# An antibody Fv against a Hyphomicrobiales transporter

An arginine in a surface loop gives this site its character, offering a binder both a positive charge to pair with and a long side chain for aromatic rings to lean against. The target is a transporter from Hyphomicrobiales, possibly just one domain of it. No binding measurements enter into what follows, and every structure and outcome is a prediction.

Target sequence: MRFSARNILSGTILKVTRGATTAHVVVEVAPGRILTASITTEAVDDLDLRVGMAVAAVIKASDVMIAID

Starting antibody Fv: VH: EVQLQESGPGLVKPGGSLSLSCAASGFTFSNFFMSWVRQTPERGLEWVAYIFQLGSTTYAPSTVKGRFTVSRDNAKNTLYLQMNSLTSEDTAVYYCAAIGYYNGKQIPYWGQGTLVTVSS VL: DIQMTQSPASLSASVGDRVTITCRASENVYKYLAWYQQKPGKSPKLLVYNAKTLQEGVPSRFSGSGSGTDFSLTISSLQPEDFATYYCQHEDDLPWTFGSGTKLEIK

Here is the predicted structure of the unmutated complex.
């Protein structure tokens, strides 16, 4: 499988929180570094996402914001 | 051949400490979520420690939190459990367990178990 | 913590019988439910995960059903090697917990 997205970060699911239509998936991508994905609950079911699962966080370059002080 | 092999002394007095290790071979250790499970006839099976693939995030249930510390060395393919402030209620067979997910399938591996006895 | 209530605690049956073991979660665990088999002196063996998915190498006489809070494991025609203790376990939020077990004995 190949993606056009430039940011692909391997990680592990720490937690899945399901709502009625939207779920939050917390992924550890580096020691002490987490990302939270907001996806449909249907996607969680379709991808069979669960605690301890190895995944990749895929981020479009245009969705990355840079901040300074 | 996949192997998970627990080690450790097995007998300790109440209030004491004990370290367990689990040597892994035959699979890519760093891709697996690792845990410790203990068992007694009275209480059955109980998860007592969890450690995610990177080794930086761990979880301990309330029964052992603050007393049990799990760690892993991915370069040595080894899982560890440090047990402190032990009581007779910690007497159990302790299993090393690995869970991986590949191609939509769950891949579980279990060690043979090691008996830890906490007794005067 | 999510509690898993398993019944019956023990069951006597004959080779060829159909048996069903049940498991109830105190909270919704969706499909995150596994069934394990354990024989004396051996570590647990995964039979079913995601409530209904048979682990590779497990005979088709085993089947899981249910979702949410109510789950069952069925053995359609008992074989001599099926006499063991069976555990359910949820795989939702940590900590994961097991049921108390069902000991299946030969009649």
């Amino acid at each position: 499988m190949r993606f056009s997205a430039r940011n692909i970060l391997s990680g592990t699911i720490l937690k899945v929180t399901r709502g009625a239509t939207t779920a939050h998936v917390v992924v550890e991508v580096a020691p002490g570094r987490i990302l939270t994905a907001s996806i449909t609950t249907e996607a969680v079911d379709d991808l069979d996402l669960r605690v301890g699962m190895a995944v990749a966080a895929v981020i479009k370059a245009s969705d990355v914001m840079i901040a300074i002080d | 051949e996949v192997q998970l092999q627990e080690s450790g002394p097995g007998l300790v007095k109440p209030g004491g400490s004990l370290s367990l290790s689990c040597a892994a071979s035959g699979f890519t250790f760093s891709n697996f979520f690792m845990s410790w499970v203990r068992q007694t006839p009275e209480r059955g099976l109980e998860w007592v420690a969890y450690i995610f693939q990177l080794g930086s995030t761990t979880y301990a249930p309330s029964t052992v939190k603050g007393r049990f510390t799990v760690s892993r060395d991915n370069a040595k393919n080894t899982l560890y459990l440090q047990m402190n402030s032990l009581t007779s209620e910690d007497t159990a067979v302790y299993y090393c367990a690995a869970i991986g997910y590949y191609n939509g399938k769950q891949i579980p591996y279990w060690g043979q178990g090691t008996l830890v006895t906490v007794s005067s | 913590d999510i509690q898993m209530t398993q019944s019956p605690a023990s069951l006597s049956a004959s080779v060829g019988d159909r048996v069903t073991i049940t498991c109830r979660a105190s909270e919704n665990v969706y499909k995150y439910l596994a069934w394990y088999q354990q024989k004396p002196g051996k570590s647990p063996k995964l039979l079913v995960y995601n409530a209904k998915t048979l682990q590779e190498g497990v005979p088709s006489r085993f089947s899981g059903s249910g979702s949410g809070t109510d789950f069952s494991l069925t053995i359609s025609s008992l074989q001599p090697e099926d006499f063991a203790t069976y555990y359910c376990q949820h795989e939702d939020d940590l900590p994961w917990t097991f049921g108390s077990g069902t000991k299946l004995e030969i009649k």

Binder residues carry H: or L: for the heavy or light chain, and target residues have no prefix. Numbering runs sequentially along each chain rather than following an antibody scheme.

In the starting model, that arginine, Arg50, lay among H:Tyr101, L:Tyr32, L:Asn50 and L:Glu91. CDR-H2 covered a largely nonpolar patch around Leu14, Val51 and Gly52, while the light chain formed salt bridges with Asp48 and Lys15.

## The aromatic side chains

The L:Y30F variant was predicted to bind about as strongly as the starting design. In CDR-L1, phenylalanine rested against Arg18 just as tyrosine had, suggesting that the hydroxyl contributed little. The edit was not kept.

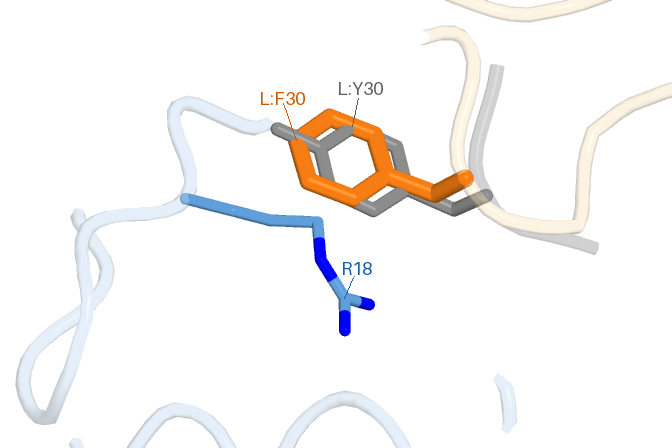
L:Y30F beside Arg18, with the old side chain in gray, the new one in orange and target residues in blue. These views use one predicted model apiece and draw its polar contacts as dashes; only those that persist from model to model count as bonds in the text.

Predicted affinity after H:F52H/L:Y32I stood below that of the starting design. H:Phe52 had covered Thr12, Leu14, Val51 and Gly52, while L:Tyr32 had lain against Arg18 and Arg50 and hydrogen-bonded to Arg18 and the Leu49 backbone. The variant could not be placed reliably on the target. Either a more polar ring at H:52 or the missing tyrosine could have been responsible, and both edits were dropped.

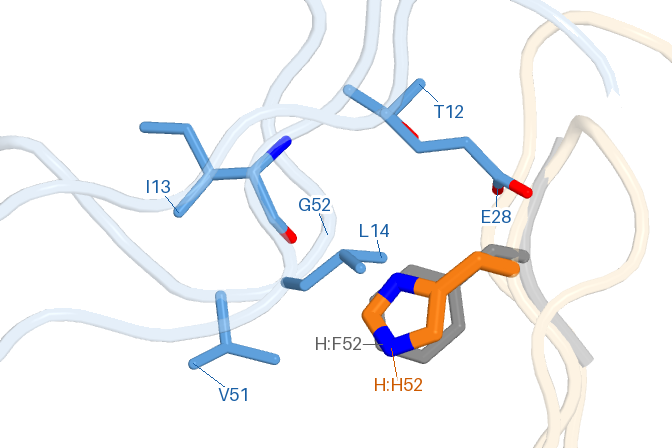
H:F52H with Thr12, Ile13, Leu14, Glu28, Val51 and Gly52.

For H:T58K/H:Y101F, the computed strength of binding grew. Position H:58 in CDR-H2 made no lasting contact before or after, and H:Phe101 in CDR-H3 retained the tyrosine's contacts with Arg50, Gly52 and Met53. Elsewhere, L:Tyr32 traded its hydrogen bond to the Leu49 backbone for one to Asp48, which L:Asn50 released. These shifts did not clearly explain the gain or assign it to either edit. The pair was carried forward as the best design so far.

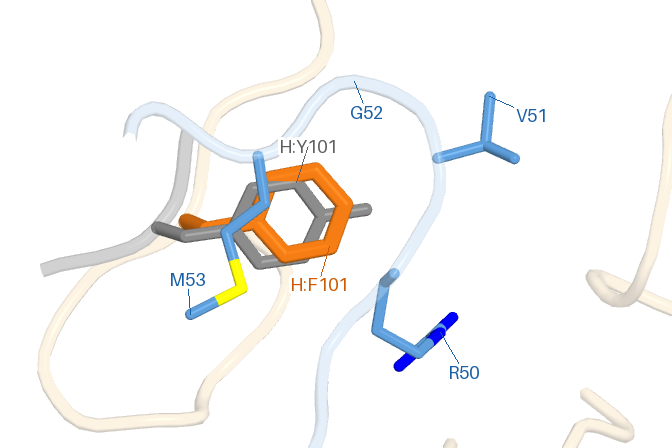
H:Y101F with Arg50, Val51, Gly52 and Met53.

In the models, H:F101W/L:N50R seemed to bind about as strongly as the best design so far. Tryptophan covered the same residues as phenylalanine, while L:Arg50 in CDR-L2 replaced a hydrogen bond to target Arg50 with a salt bridge to Asp48. A larger ring and a new charge pair together brought no evident advantage, and neither was kept.

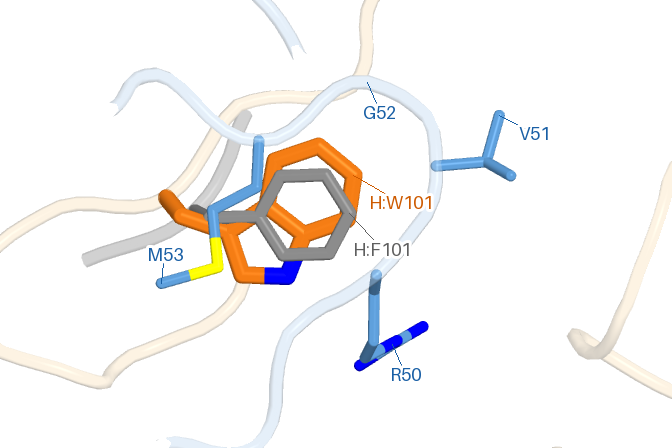
H:F101W with Arg50, Val51, Gly52 and Met53.

Expected affinity after H:F52R fell far below that of the best design so far. The phenylalanine had sat over Leu14, Val51 and Gly52, and with arginine no dependable binding arrangement emerged. Burying a charge against this nonpolar patch would probably be costly, as would losing the flat ring. H:Phe52 stayed.

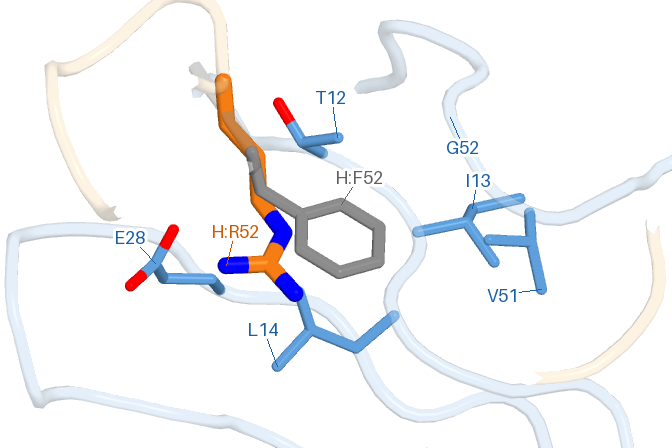
H:F52R with Thr12, Ile13, Leu14, Glu28, Val51 and Gly52.

For L:Y32F/L:W96I, the predicted strength of binding shrank. L:Phe32 lay against Arg18 and Arg50 but could not make the tyrosine's hydrogen bonds to Arg18 and Asp48. In CDR-L3, L:Ile96 lost the tryptophan's faint contact with Val51, and L:Leu94 also left that residue. The missing hydroxyl was a plausible cause, though the paired edits left this unproven. Both were discarded.

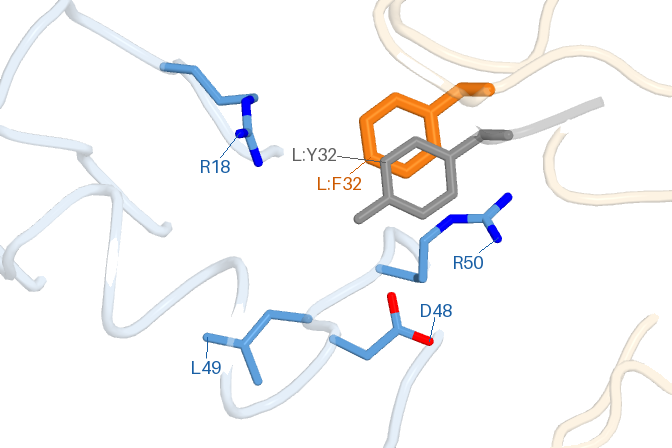
L:Y32F with Arg18, Asp48, Leu49 and Arg50.

## Around Glu28, Arg18 and Asp48

The H:G55S/L:Y30H variant was modelled as binding far less strongly than the best design so far. L:His30 still lay against Arg18, while H:Ser55 lost the glycine's marginal contact with Glu28. Nearby, H:Ser56 left Leu14, and L:Tyr32 switched from Asp48 back to the Leu49 backbone. Glycine allows backbone angles that serine disfavors, so CDR-H2 may have been strained, but the histidine could also have contributed. Neither edit was retained.

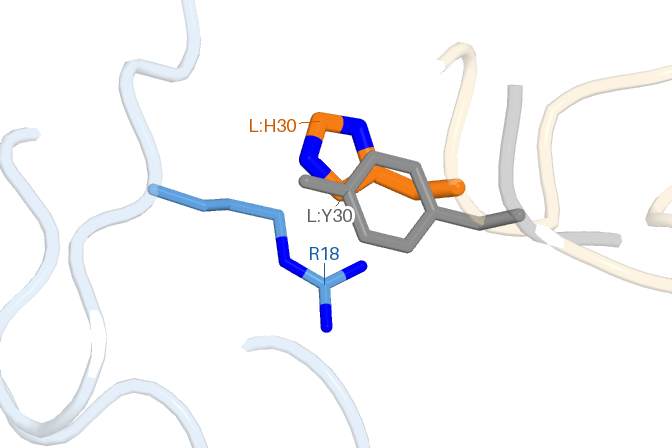
L:Y30H beside Arg18.

Computed affinity after H:S56Q stood below that of the best design so far. Glutamine kept the serine's contact with Leu14 but lost its hydrogen bond to Glu28. The short serine apparently placed a donor at a suitable distance from the carboxylate, which the longer side chain did not reproduce. Serine remained.

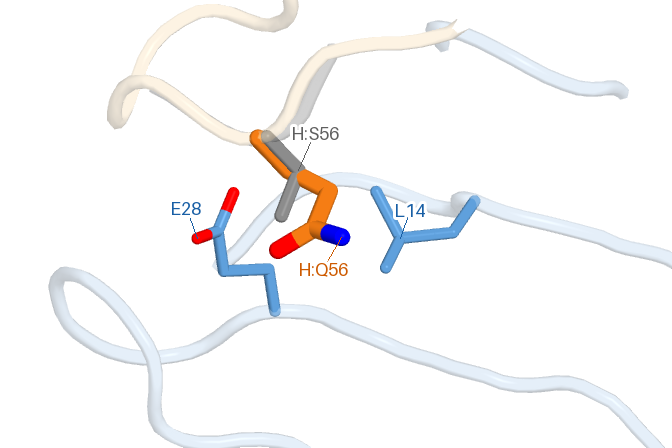
H:S56Q with Leu14 and Glu28.

For L:N50Q, the predicted strength of binding persisted. The longer amide hydrogen-bonded to Asp48 instead of target Arg50, and L:Asp92 gained a salt bridge with Arg18. The exchange of polar partners appeared roughly even, and the edit was not adopted.

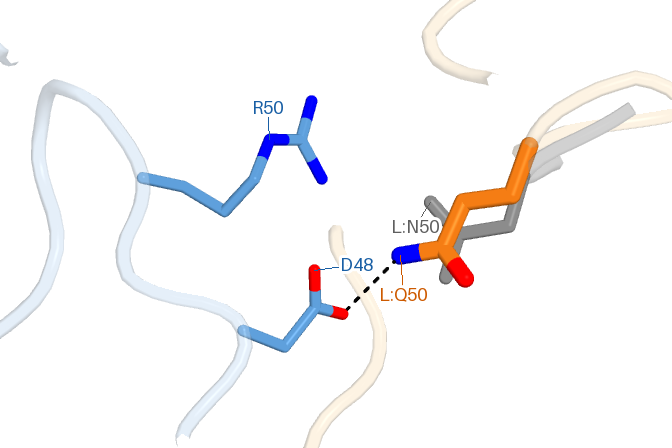
L:N50Q with Asp48 and Arg50.

## The heavy-chain loops and their neighbors

The H:F52R/H:F101V variant was expected to bind far less strongly than the best design so far. It removed the rings covering Leu14, Val51, Gly52, Arg50 and Met53, and its position on the target became uncertain. Since H:F52R alone had already caused a large predicted loss, little could be learned about valine. Both edits were dropped.

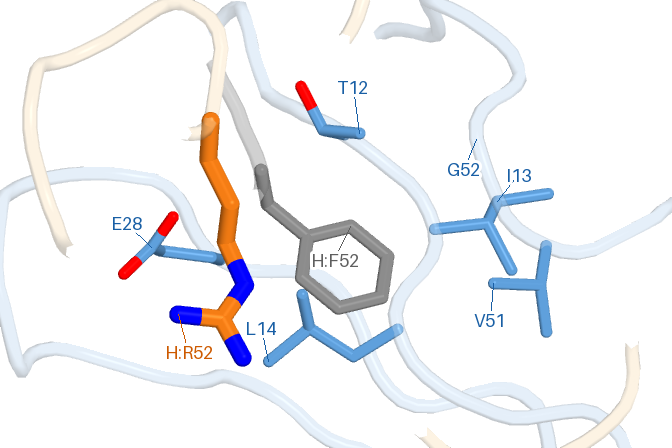
H:F52R with Thr12, Ile13, Leu14, Glu28, Val51 and Gly52.

Modelled affinity after H:G100R/H:Y102P rose above that of the best design so far. Neither CDR-H3 position held a persistent target contact before or after. Elsewhere, L:Glu91 gained a backbone hydrogen bond to Arg50, and H:Phe33 withdrew from Val51 and Gly52. Replacing glycine and introducing proline both restrict a backbone, so the loop around H:Phe101 may have become better organized, though the contacts could not establish this. The pair was carried forward.

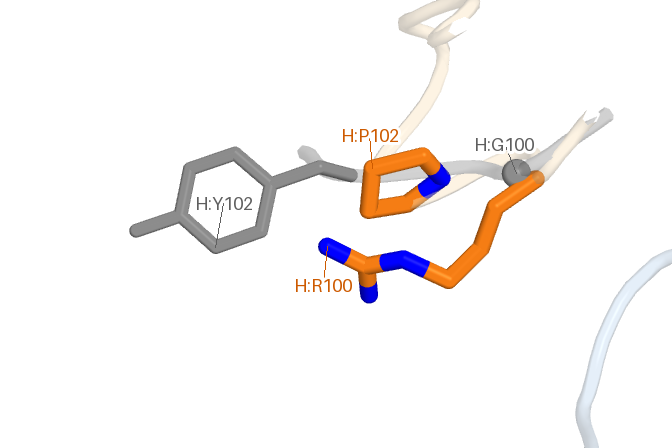
H:G100R and H:Y102P, with no target residue near enough to be drawn.

For H:L54I/L:D93G, the computed strength of binding shrank sharply. H:Ile54 met Glu28, Val29 and Ala30 as leucine had. In CDR-L3, however, L:Gly93 gave up the aspartate's salt bridge with Lys15 and only brushed Val51, while L:Glu91 lost its backbone hydrogen bond. The lost charge pair and a looser loop offered a likely explanation, without excluding a cost from isoleucine's different branching. Neither edit was kept.

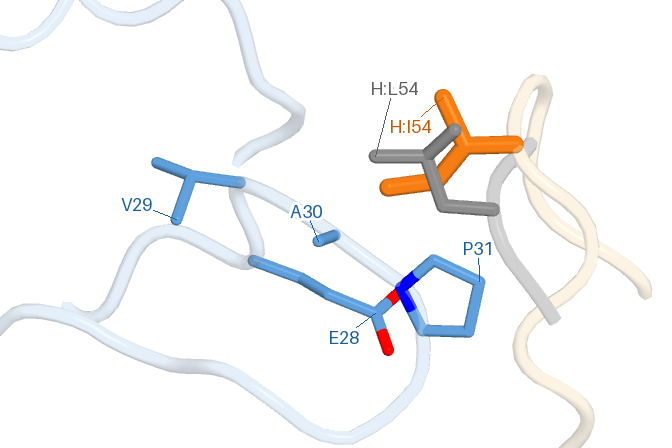
H:L54I with Glu28, Val29, Ala30 and Pro31.

The H:F32Y/H:F101Y variant seemed, by prediction, to match the best design so far. Position H:32 in CDR-H1 stayed clear of the target, and H:Tyr101 retained Arg50, Gly52 and Met53 as neighbors. L:Tyr32 moved its hydrogen bond from Asp48 to the Leu49 backbone, and L:Glu91 lost its backbone bond to Arg50. The added hydroxyls found no target partners and were not retained.

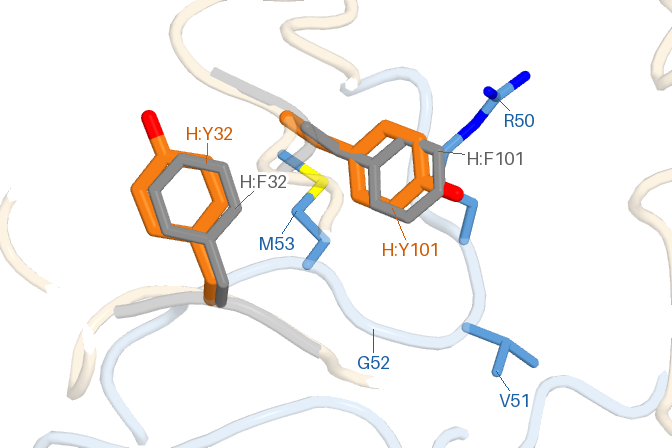
H:F101Y and H:F32Y, with Arg50, Val51, Gly52 and Met53.

## Around Arg50, Val51 and Gly52

Predicted affinity after H:F101K stood below that of the best design so far. Lysine still lay along Arg50 and gained a hydrogen bond to the Val51 backbone, but it lost the ring's contacts with Gly52 and Met53 and brought a positive charge close to the arginine. Repulsion and poorer coverage probably outweighed the new bond, so phenylalanine stayed.

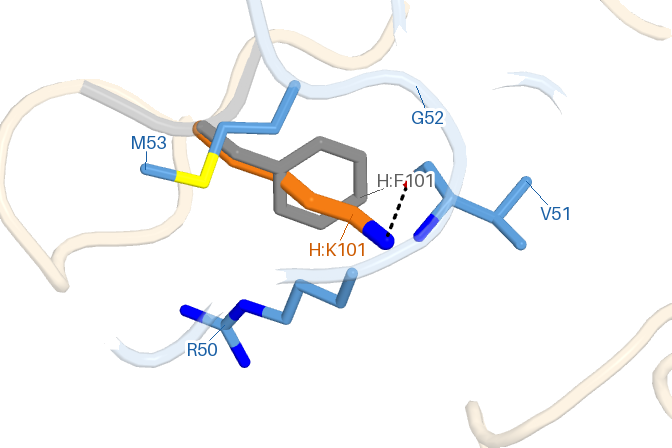
H:F101K with Arg50, Val51, Gly52 and Met53.

For L:W96F, the expected strength of binding held steady. Tryptophan had only grazed Arg50 in this design, whereas phenylalanine settled against Val51. This peripheral position seemed to accept either ring, and the edit was not taken up.

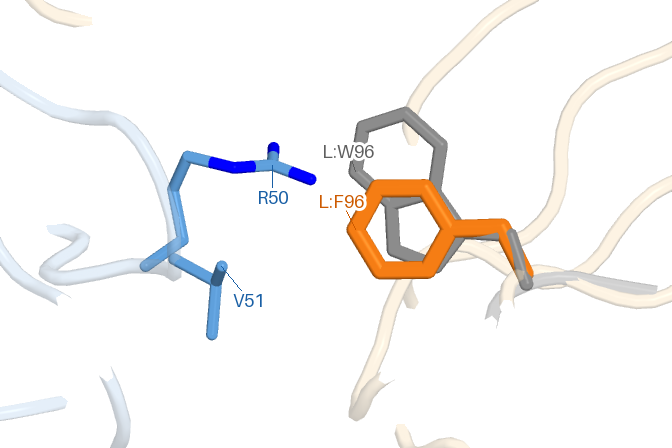
L:W96F with Arg50 and Val51.

The H:F101Y variant was predicted to bind about as strongly as the best design so far. Tyrosine covered Arg50, Gly52 and Met53 as phenylalanine had, while H:Phe33 regained Gly52 and L:Glu91 lost its backbone hydrogen bond. The hydroxyl appeared neutral here, a reason not to credit the earlier gain simply to its removal. H:Phe101 remained.

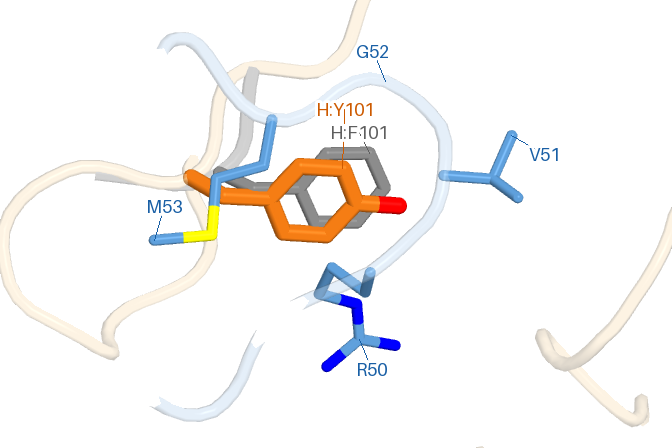
H:F101Y with Arg50, Val51, Gly52 and Met53.

Computed affinity after H:F52I/L:E91Y lay far below that of the best design so far. The edits removed the ring over Leu14, Val51 and Gly52 and the CDR-L3 glutamate's salt bridge with Arg50, and the modelled complex was too uncertain to show new contacts. Isoleucine preserved nonpolar character but not shape, and tyrosine carried no negative charge. Either could have mattered, and both were discarded.

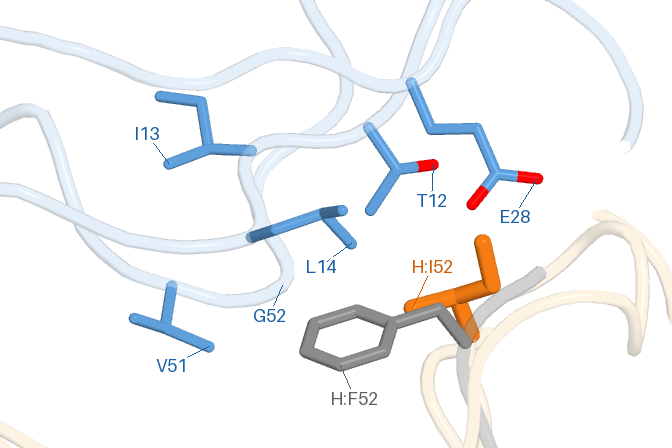
H:F52I with Thr12, Ile13, Leu14, Glu28, Val51 and Gly52.

For H:F33L, the predicted strength of binding grew beyond that of the best design so far. By this stage the CDR-H1 phenylalanine had no regular target contact, and leucine only skimmed Gly52. So faint a contact hardly explained the gain, although the smaller side chain may have let its neighbors settle more comfortably. The edit was kept.

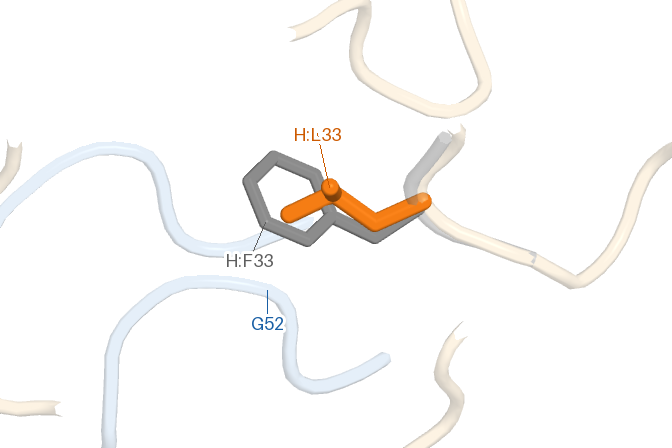
H:F33L beside Gly52.

## What the predictions favor

The best design overall carried H:F33L/H:T58K/H:G100R/H:Y101F/H:Y102P. It was predicted to bind far more strongly than the starting design, with moderate confidence in its interface.

Final sequence: VH: EVQLQESGPGLVKPGGSLSLSCAASGFTFSNFLMSWVRQTPERGLEWVAYIFQLGSTKYAPSTVKGRFTVSRDNAKNTLYLQMNSLTSEDTAVYYCAAIRFPNGKQIPYWGQGTLVTVSS VL: DIQMTQSPASLSASVGDRVTITCRASENVYKYLAWYQQKPGKSPKLLVYNAKTLQEGVPSRFSGSGSGTDFSLTISSLQPEDFATYYCQHEDDLPWTFGSGTKLEIK

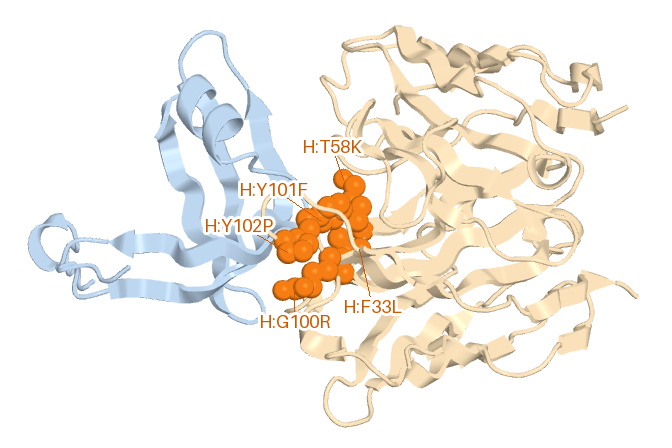
The final complex, with the target in pale blue, the binder in pale orange and side chains that differ from the start as orange spheres.

The predictions favored two aromatic supports: phenylalanine at H:52 over Leu14, Val51 and Gly52, and phenylalanine or tyrosine at H:101 against Arg50 and Gly52. Beside them, H:Gln53 met Thr12 and the Gly52 backbone, H:Leu54 covered Glu28 through Ala30, and a short serine at H:56 hydrogen-bonded to Glu28.

The light chain supplied complementary chemistry, with L:Lys31 facing Asp48, L:Asp93 facing Lys15, L:Tyr32 bridging Asp48 and Arg50, L:Glu91 meeting Arg50 through a backbone hydrogen bond, and L:Leu94 against Val51. Support for these residues came from their contacts or from paired edits. Positions L:30 and L:96 tolerated phenylalanine, and L:50 accepted either amide.

The clearest things to avoid were arginine at H:52, lysine at H:101 and glutamine at H:56, with more tentative warnings against replacing H:Gly55, L:Tyr32, L:Glu91 or L:Asp93. The predicted gains came from preserving the main contacts while changing positions around them, notably leucine at H:33 and the arginine and proline flanking H:101.